User: The target is the flagellar export chaperone FliS from a Chloroflexota bacterium: MAPVPYYAYARAQATTSSQAELAVLLYRGAVRFAAKARIQLSSRDLEGTHKSLLRAQEVLVELMIGFKPGSDQFSQDLFGLHNYIYERLYEANIRKDVAPLDEALRHLRELLETWESISLPPSARPAAASVVSIDRHC

My starting design is an antibody Fv: VH: QVQLVQSGAEVKKPGSSVKVSCEASGVTINDYPFSWVRQAPGQGLEWMGGIIPVYGTTNYAQKFQGRVTITADGLTSTVYMELSRLRSEDTAVYFCARDIYSLFLEFFGLAIWGQGTMVTVSA VL: DIQMTQSPSSLSASVGDRVTITCRASQSIDIFLNWYQQKPGKAPSLLIFSASRLQSGVPSRFSGSGSGTDFTLTISSLQPEDFATYYCQQSLDDPLTFGQGTKVEIK

Folding the sequences together gives this model.
């Protein structure tokens, strides 16, 4: 079996209507692979942990390809955050260490929540949880 | 709109096999994971297994391992489930369902369901 | 296998009541918990995925919350069409597993 992350990304681009929808799908996938790895690590399944973390790292590479830094500070900060999360996942995988994995998961969950809020119509957004101003890539 | 249409009800004798079809309208099936879920009368939902048609890979719940075979035909956009060595406790409604996402070829949530196929196993 | 336990197994409530159904996973499943509604004689339908996200077309009176092992489905104001059985299901690890169901009856 050869699931190919770039194939998944290209297919998602062909079937989604916005960059925000694509981001949500990628972040949800990254959270799932990292969360799967967290379970596997706790049960000492090191081979499974390795495979799941590689899938999570591949998603972060796709995110960095899709969100290239431009001249604006937001795009540079987002790329830096993606790279930082990648490094946390890499460290978690190399050392089989739960601490960097939990840190990566925390950031990924925050990104997922943020981008889900942006992709929802305003009437569906939680009233008390207005998203911090984020430049939308149009 | 995507619809999943399953084959009709079946009455089978113990020891025989049944093959249920699930045809997807208006789309290819290769890009989405599919699951088979059954429900005995008055009982809850039970996942039997699934298939990722583009790779032909299957995953079966341990309870059904060795008795269930899930296949897919991309040319007819149809997924099949065959259950062998039927017993009276296999009497149930059998559902096919498609995952909500094609992304990553993993199971996230069963968004589109077939209408169900009643299989009755009796002497 | 990750086991899912729902509570209660059944309940009766009046139109307009706030109804809460809980689901507990035998180990952490992060946010990867789905809720389905099934009316008698019908296929299940997806209400909520990823713990809290409403599927398209689902009324806003349905909401989900939780992460880790404890999850809640809430119907803020029960309607006559909400008479159904509700199932939670984890989608993190194979085999996919469902809770045993919660039957909601209207008084």
């Amino acid at each position: 079996m050869a699931p190919v992350p770039y194939y998944a990304y290209a297919r998602a681009q062909a079937t989604t209507s916005s960059q925000a929808e694509l981001a949500v799908l990628l972040y949800r996938g990254a959270v799932r692979f990292a969360a799967k790895a967290r379970i596997q690590l706790s049960s000492r399944d090191l081979e499974g942990t390795h495979k799941s973390l590689l899938r999570a790292q591949e998603v972060l590479v796709e995110l960095m390809i899709g969100f290239k830094p431009g001249s604006d500070q937001f795009s540079q900060d987002l790329f830096g955050l993606h790279n930082y999360i990648y490094e946390r996942l890499y460290e978690a995988n190399i050392r089989k260490d739960v601490a960097p994995l939990d840190e990566a998961l925390r950031h990924l969950r925050e990104l997922l929540e943020t981008w889900e809020s942006i992709s929802l119509p305003p009437s569906a957004r939680p009233a008390a949880a207005s998203v911090v101003s984020i430049d939308r890539h149009c | 709109q995507v619809q999943l249409v399953q084959s009709g009800a079946e009455v089978k004798k113990p020891g025989s096999s049944v093959k249920v079809s699930c045809e997807a309208s208006g789309v290819t099936i290769n890009d989405y994971p599919f699951s088979w879920v059954r429900q005995a009368p008055g009982q809850g939902l039970e996942w039997m297994g699934g298939i990722i048609p583009v790779y032909g890979t299957t995953n079966y719940a341990q309870k059904f391992q060795g008795r269930v075979t899930i296949t897919a035909d991309g040319l007819t956009s149809t997924v099949y489930m065959e259950l062998s060595r039927l017993r009276s406790e296999d009497t149930a409604v059998y559902f096919c369902a498609r995952d909500i996402y094609s992304l990553f070829l993993e199971f996230f949530g069963l968004a589109i369901w077939g209408q169900g196929t009643m299989v009755t196993v009796s002497a | 296998d990750i086991q899912m336990t729902q509570s209660p197994s059944s309940l009766s409530a009046s139109v307009g009541d706030r109804v809460t159904i809980t689901c507990r996973a035998s180990q952490s499943i992060d946010i990867f918990l789905n809720w389905y509604q099934q009316k008698p004689g019908k296929a299940p339908s997806l209400l909520i995925f990823s713990a809290s996200r409403l599927q398209s077309g689902v009324p806003s009176r349905f909401s989900g919350s939780g992460s880790g092992t404890d999850f809640t489905l809430t119907i803020s104001s029960l309607q006559p069409e909400d008479f159904a059985t509700y199932y939670c299901q984890q989608s993190l690890d194979d085999p996919l597993t469902f809770g045993q169901g919660t039957k909601v009856e209207i008084k």

How does it sit, numbering each chain sequentially?

Advisor: It lies across a helical surface rich in arginine. In the heavy-chain CDR-H3 loop, L103 meets target A8 and L25, F104 rests against target L26, G29, F33 and V59, and E106 forms salt bridges with target R32 and R55. Light-chain F32 covers target V31 and R32, L92 lies along target R32, A35, K36 and I39, and D30 pairs with target R109. Every structure and binding effect here is computed rather than measured.

User: What is the net effect on binding of light-chain D30I/F32L?

Advisor: A large predicted loss. The variant cannot be placed reliably, so its contacts are unknown. Isoleucine cannot keep D30's salt bridge to target R109, and leucine offers target V31 and R32 less surface than a ring. Either could matter, and the starting design stays.

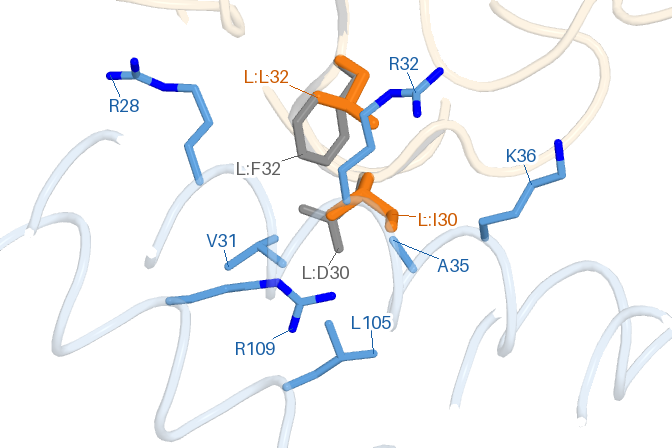
Light-chain D30I/F32L overlaid on the earlier pose near target V31, R32 and R109, with old side chains gray, new ones orange and target residues blue. Only one of the repeated predictions is pictured each time, with dashes for its possible hydrogen bonds; a bond that most other predictions lack is treated as absent in the text.

User: Assess whether light-chain F32D/S50Y damages binding.

Advisor: It does, severely, in the prediction, and again no dependable pose emerges. Aspartate might seem a natural partner for target R32, but it removes the ring covering that arginine and V31. Tyrosine also adds bulk where S50 only grazes target R28. The two effects cannot be separated.

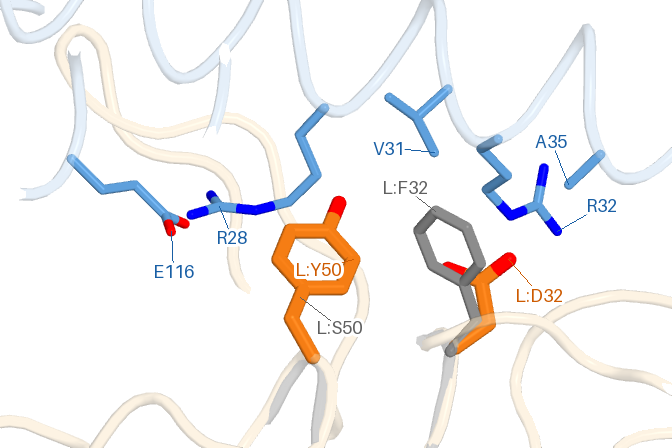
Light-chain F32D/S50Y overlaid on the earlier pose near target R28, V31 and R32.

User: Is heavy-chain Y55G/F108H likely to be harmful?

Advisor: No, likely neutral, so the starting design remains. Glycine gives up Y55's contact with target A2 and P3, and histidine only brushes target R32 where F108 lay against R28 and R32. Heavy-chain L105 picks up target Y7. Either the lost contacts contribute little or this one compensates.

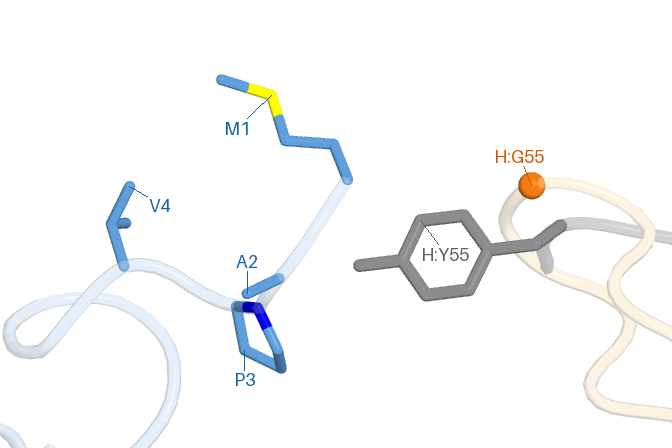
Heavy-chain Y55G beside target A2 and P3.

User: Is light-chain R53K likely to strengthen binding?

Advisor: Yes, likely, and it becomes the best design so far. Arginine in this CDR-L2 position touches target E116, while lysine both touches it and forms a salt bridge. Light-chain D30 also settles against target R109. The charge is unchanged, so the benefit presumably comes from placing it better.

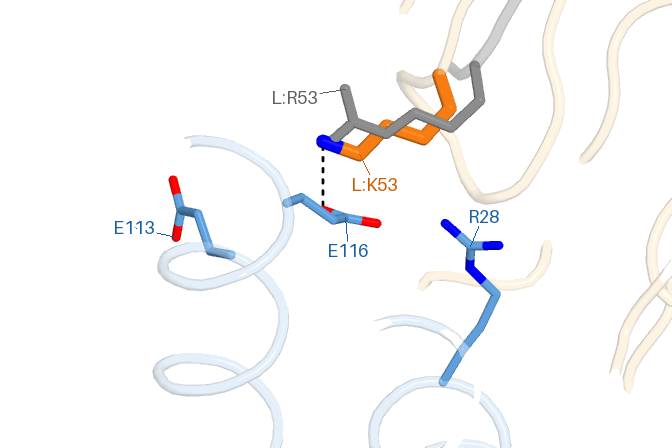
Light-chain R53K near target R28, E113 and E116.

User: Is the heavy-chain F104L variant going to bind worse?

Advisor: Yes, it is predicted to, so F104 stays. The ring reaches target P5, L26, G29, F33 and V59. Leucine loses those contacts, making just a backbone hydrogen bond to target R55, and the binder shifts. Glycine's lack of a side chain probably leaves a hollow at target G29 that a broad ring fills better.

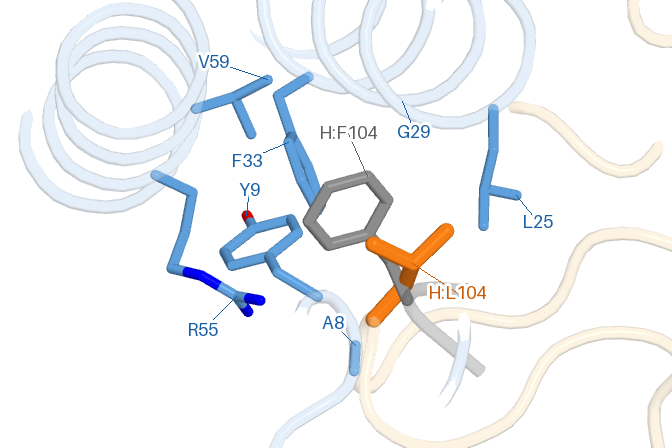
Heavy-chain F104L near target G29, F33, R55 and V59.

User: What is the net effect of adding heavy-chain F107L and light-chain L92T to the best design so far?

Advisor: A large computed loss. Both original residues hydrogen-bond to target R32 through the backbone, and both bonds disappear. Threonine keeps target A35 and I39 but loses K36, and light-chain D93 loses its salt bridge to that lysine as the binder moves. These smaller side chains may support the loops less well.

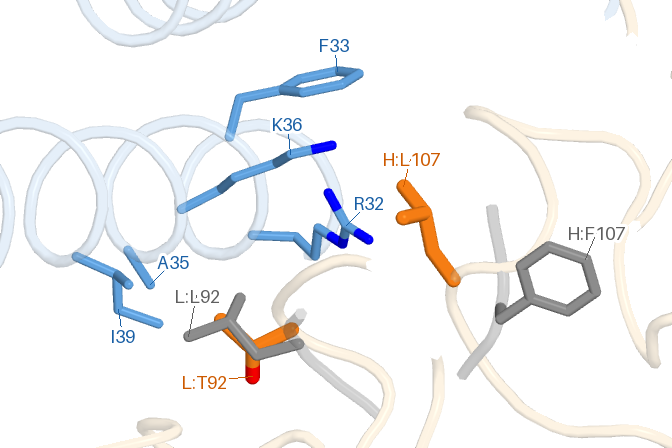
Heavy-chain F107L and light-chain L92T near target R32, K36 and I39.

User: Assess whether heavy-chain Y101F with light-chain L92E damages binding.

Advisor: It does; predicted binding suffers badly, with no trustworthy pose to inspect. Y101, which touches target L25, loses only its hydroxyl. Glutamate puts a charge where L92 meets target A35 and I39, which seems the harsher change despite nearby K36, though neither is tested alone.

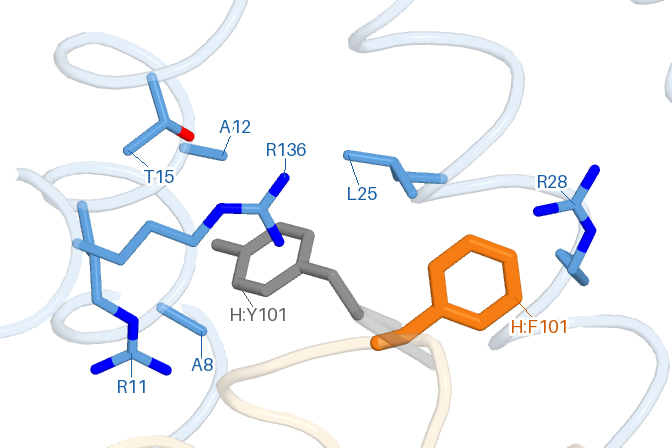
Heavy-chain Y101F overlaid on the earlier pose near target R11, L25 and R28.

User: Is heavy-chain F108E with light-chain I31F likely to be harmful?

Advisor: No, likely beneficial, and both are carried forward. Glutamate replaces a ring lying against target R28 and R32 with salt bridges to both, although heavy-chain E106 loses its own bridge to R32. Light-chain I31 hardly reaches target L112, whereas phenylalanine presses against V31 and L112. Light-chain S50 also gains a hydrogen bond to target R28. Charge pairing and fuller hydrophobic contact could both contribute.

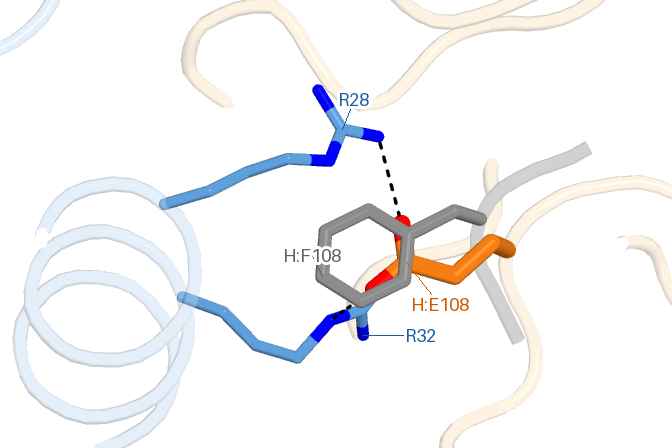
Heavy-chain F108E beside target R28 and R32.

User: Is light-chain D30F/L92M likely to strengthen binding?

Advisor: No, it probably weakens it greatly. Phenylalanine spreads over target A35, I39, L105 and R109 but sacrifices the salt bridge to R109. Methionine keeps L92's contacts with target A35, K36 and I39 while losing R32. The added hydrophobic surface apparently cannot repay what the pair gives up.

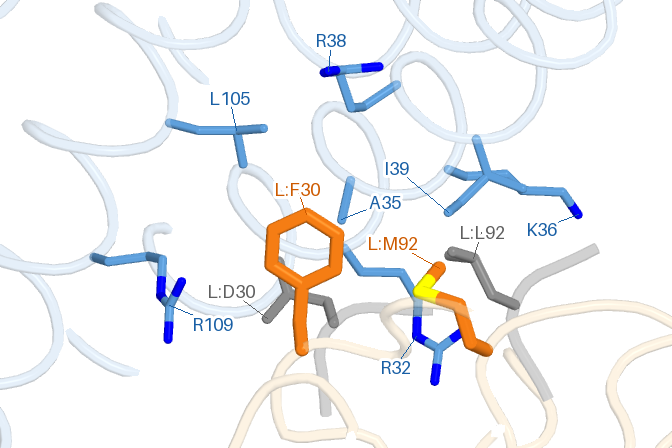
Light-chain D30F/L92M near target R32, A35, I39 and R109.

User: Is the variant with heavy-chain D31E and light-chain L92D going to bind worse?

Advisor: Yes, far worse in the model. Heavy-chain D31 hydrogen-bonds to target Y7 and R11, while the longer glutamate merely grazes R11. Aspartate at light-chain 92 only skims target R32 and I39, abandoning most of leucine's footprint, and the binder shifts. A short, charged side chain probably suits that partly hydrophobic stretch poorly.

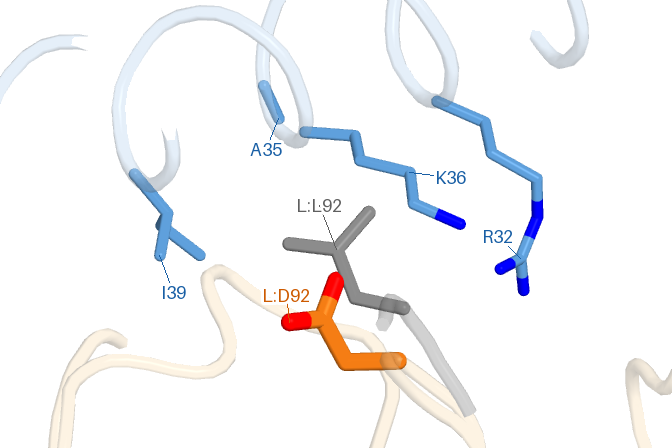
Light-chain L92D near target R32, A35, K36 and I39.

User: What is the net effect of heavy-chain L103F with light-chain S28V?

Advisor: A predicted gain, making this the best design so far. Phenylalanine keeps leucine's contacts with target A8, A12 and L25 but drops L26. Valine, like serine, only brushes target I39, and now R109 too. Elsewhere, heavy-chain F104 gains a backbone hydrogen bond to target R55 and light-chain F31 reaches target R28, while heavy-chain E108 loses its bridge to R28. These mixed changes don't clearly explain the gain.

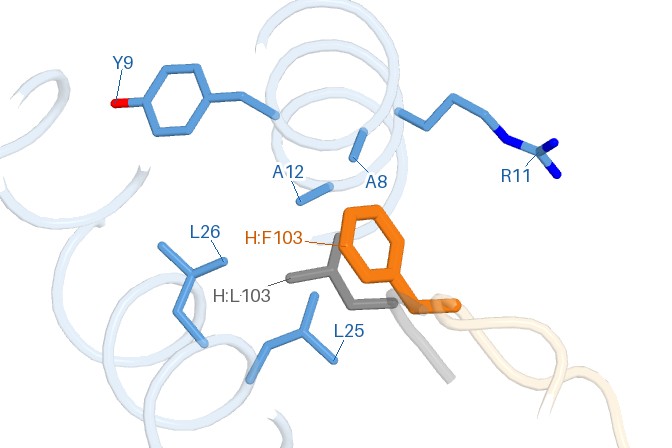
Heavy-chain L103F near target A8, A12, L25 and L26.

User: Assess whether light-chain F31D/F32Q damages binding.

Advisor: It does; the computed loss is large. The rings cover target R28, V31, R32 and L112. Aspartate instead forms a salt bridge with target R28 but sits near the like charge of E116, glutamine hydrogen-bonds to target R32, and the binder shifts. These polar bonds seem a poor exchange for aromatic packing.

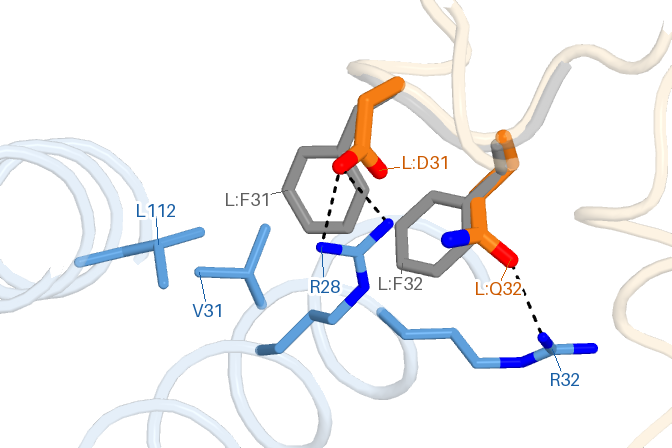
Light-chain F31D/F32Q near target R28, V31, R32 and L112.

User: Is heavy-chain E108F with light-chain F31I likely to be harmful?

Advisor: Yes, likely very harmful. Restoring these starting residues turns the salt bridge with target R32 into simple packing, and isoleucine keeps none of F31's contacts. As the binder moves, heavy-chain F104 slips off target L26 and V59. This supports the E108 and F31 combination without showing which matters more.

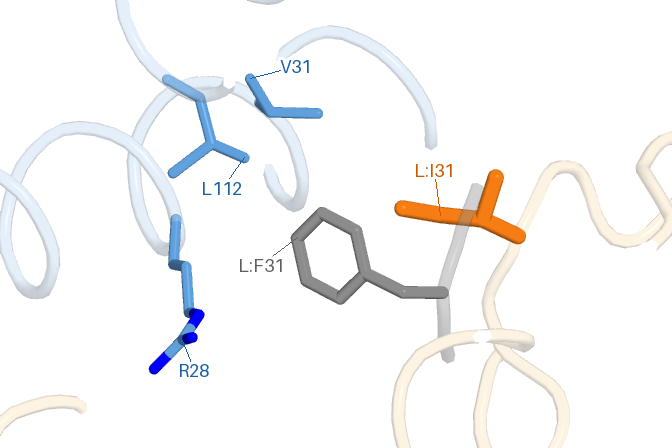
Light-chain F31I near target R28, V31 and L112.

User: Is light-chain Q27Y/D30E likely to strengthen binding?

Advisor: No, probably neutral, so it isn't kept. Tyrosine retains glutamine's contact with target I39, adding S42 and a hydrogen bond to R38. Glutamate preserves the salt bridge to target R109 and reaches A35. The extra contacts bring no evident benefit, but either acid appears workable at light-chain 30.

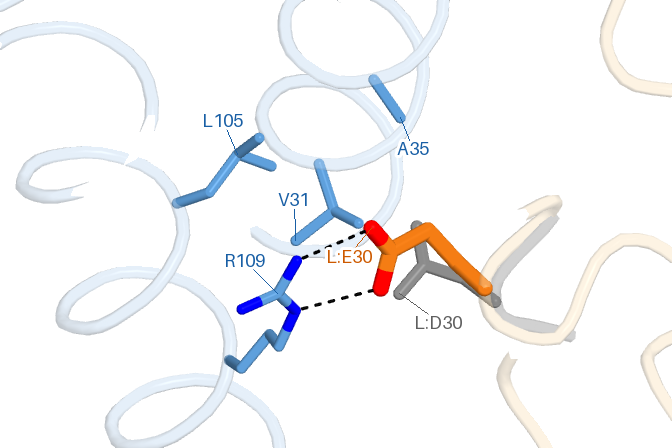
Light-chain D30E near target V31, A35 and R109.

User: Is the light-chain V28P/K53N variant going to bind worse?

Advisor: Yes, worse by prediction. Proline still skims target I39 but loses valine's faint contact with R109. In the best design so far, K53 sits near the like charge of target R28, and asparagine makes no lasting contact. The contacts don't explain the loss, though proline might distort CDR-L1.

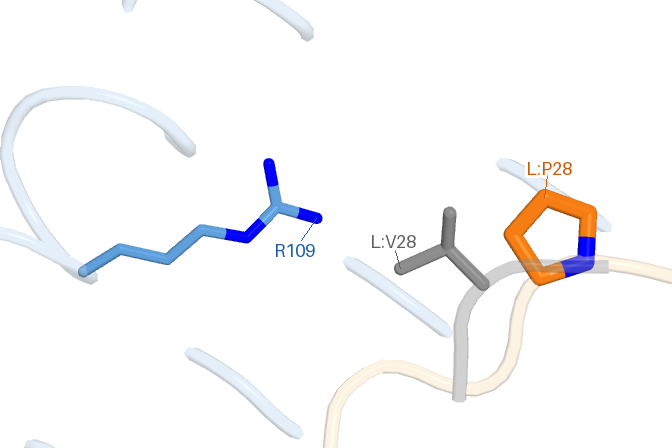
Light-chain V28P near target R109.

User: What is the net effect of heavy-chain E108P with light-chain L92G?

Advisor: A large predicted loss, with no credible pose. Proline removes the acid paired with target R32, and glycine removes the side chain spanning target R32, A35, K36 and I39. Both also alter backbone flexibility, so the loops may change shape.

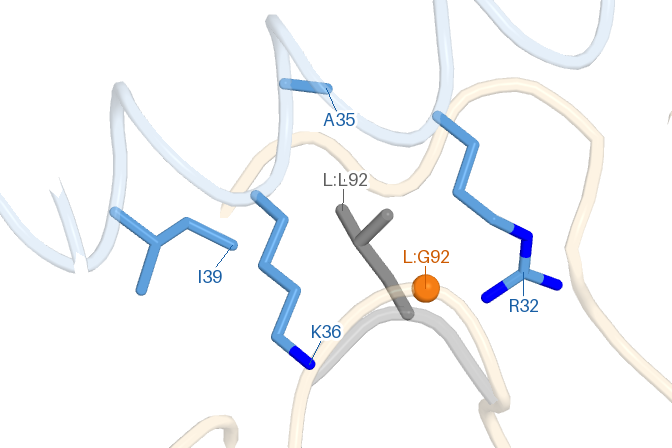
Light-chain L92G overlaid on the earlier pose near target R32, A35, K36 and I39.

User: Assess whether heavy-chain F103L with light-chain D93Y damages binding.

Advisor: It doesn't; predicted binding is stable, and the best design so far stands. Leucine touches target A8, A12 and L25 just as phenylalanine does. Tyrosine keeps D93's contact with target I39 and trades K36 for Q40. Heavy-chain 103 seems to accept either hydrophobic residue, unless the substitutions offset each other.

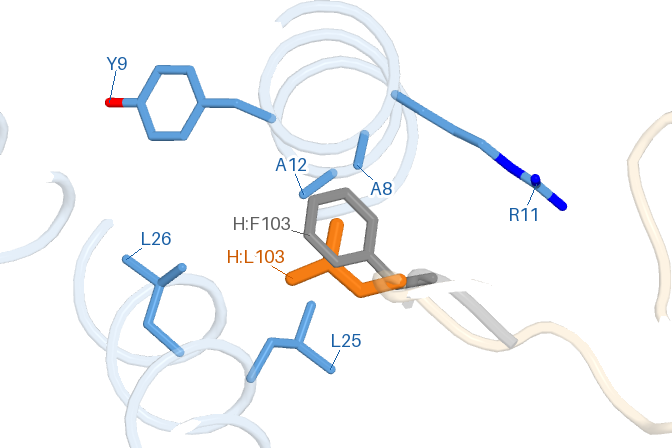
Heavy-chain F103L near target A8, A12 and L25.

User: Which design is best overall, and what does this target want?

Advisor: The best carries heavy-chain L103F/F108E and light-chain S28V/I31F/R53K: VH: QVQLVQSGAEVKKPGSSVKVSCEASGVTINDYPFSWVRQAPGQGLEWMGGIIPVYGTTNYAQKFQGRVTITADGLTSTVYMELSRLRSEDTAVYFCARDIYSFFLEFEGLAIWGQGTMVTVSA VL: DIQMTQSPSSLSASVGDRVTITCRASQVIDFFLNWYQQKPGKAPSLLIFSASKLQSGVPSRFSGSGSGTDFTLTISSLQPEDFATYYCQQSLDDPLTFGQGTKVEIK

It is predicted to bind far better than the start, with a confidently modelled interface.

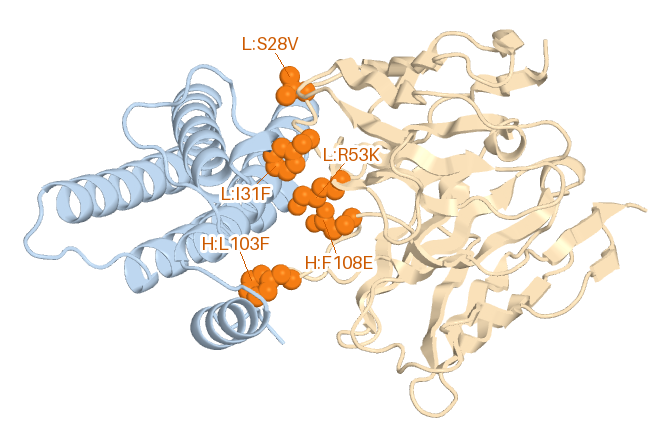
The final complex, with the target pale blue, the binder pale orange and side chains that differ from the start as orange spheres.

The predictions favor hydrophobic anchors with acids beside them. Heavy-chain 104 wants phenylalanine against target L26, G29, F33 and V59, while heavy-chain 103 takes phenylalanine or leucine against target A8, A12 and L25. Aromatic light-chain 31 and 32 cover target R28, V31, R32 and L112. Light-chain 92 looks best left as leucine, since every design replacing it falls sharply, though always alongside another substitution.

Acids are favored at heavy-chain 106 facing target R55, heavy-chain 108 facing target R32, and light-chain 30 facing target R109. Lysine is preferred to arginine at light-chain 53, although its bridge to target E116 does not persist in the final model.

The predictions argue against shrinking heavy-chain F104, removing the charge at light-chain 30, or putting acids at light-chain 31, 32 or 92. Only the first is tested alone, but the pattern suggests that a nearby target arginine is not reason enough to trade a well-seated hydrophobic side chain for an acid.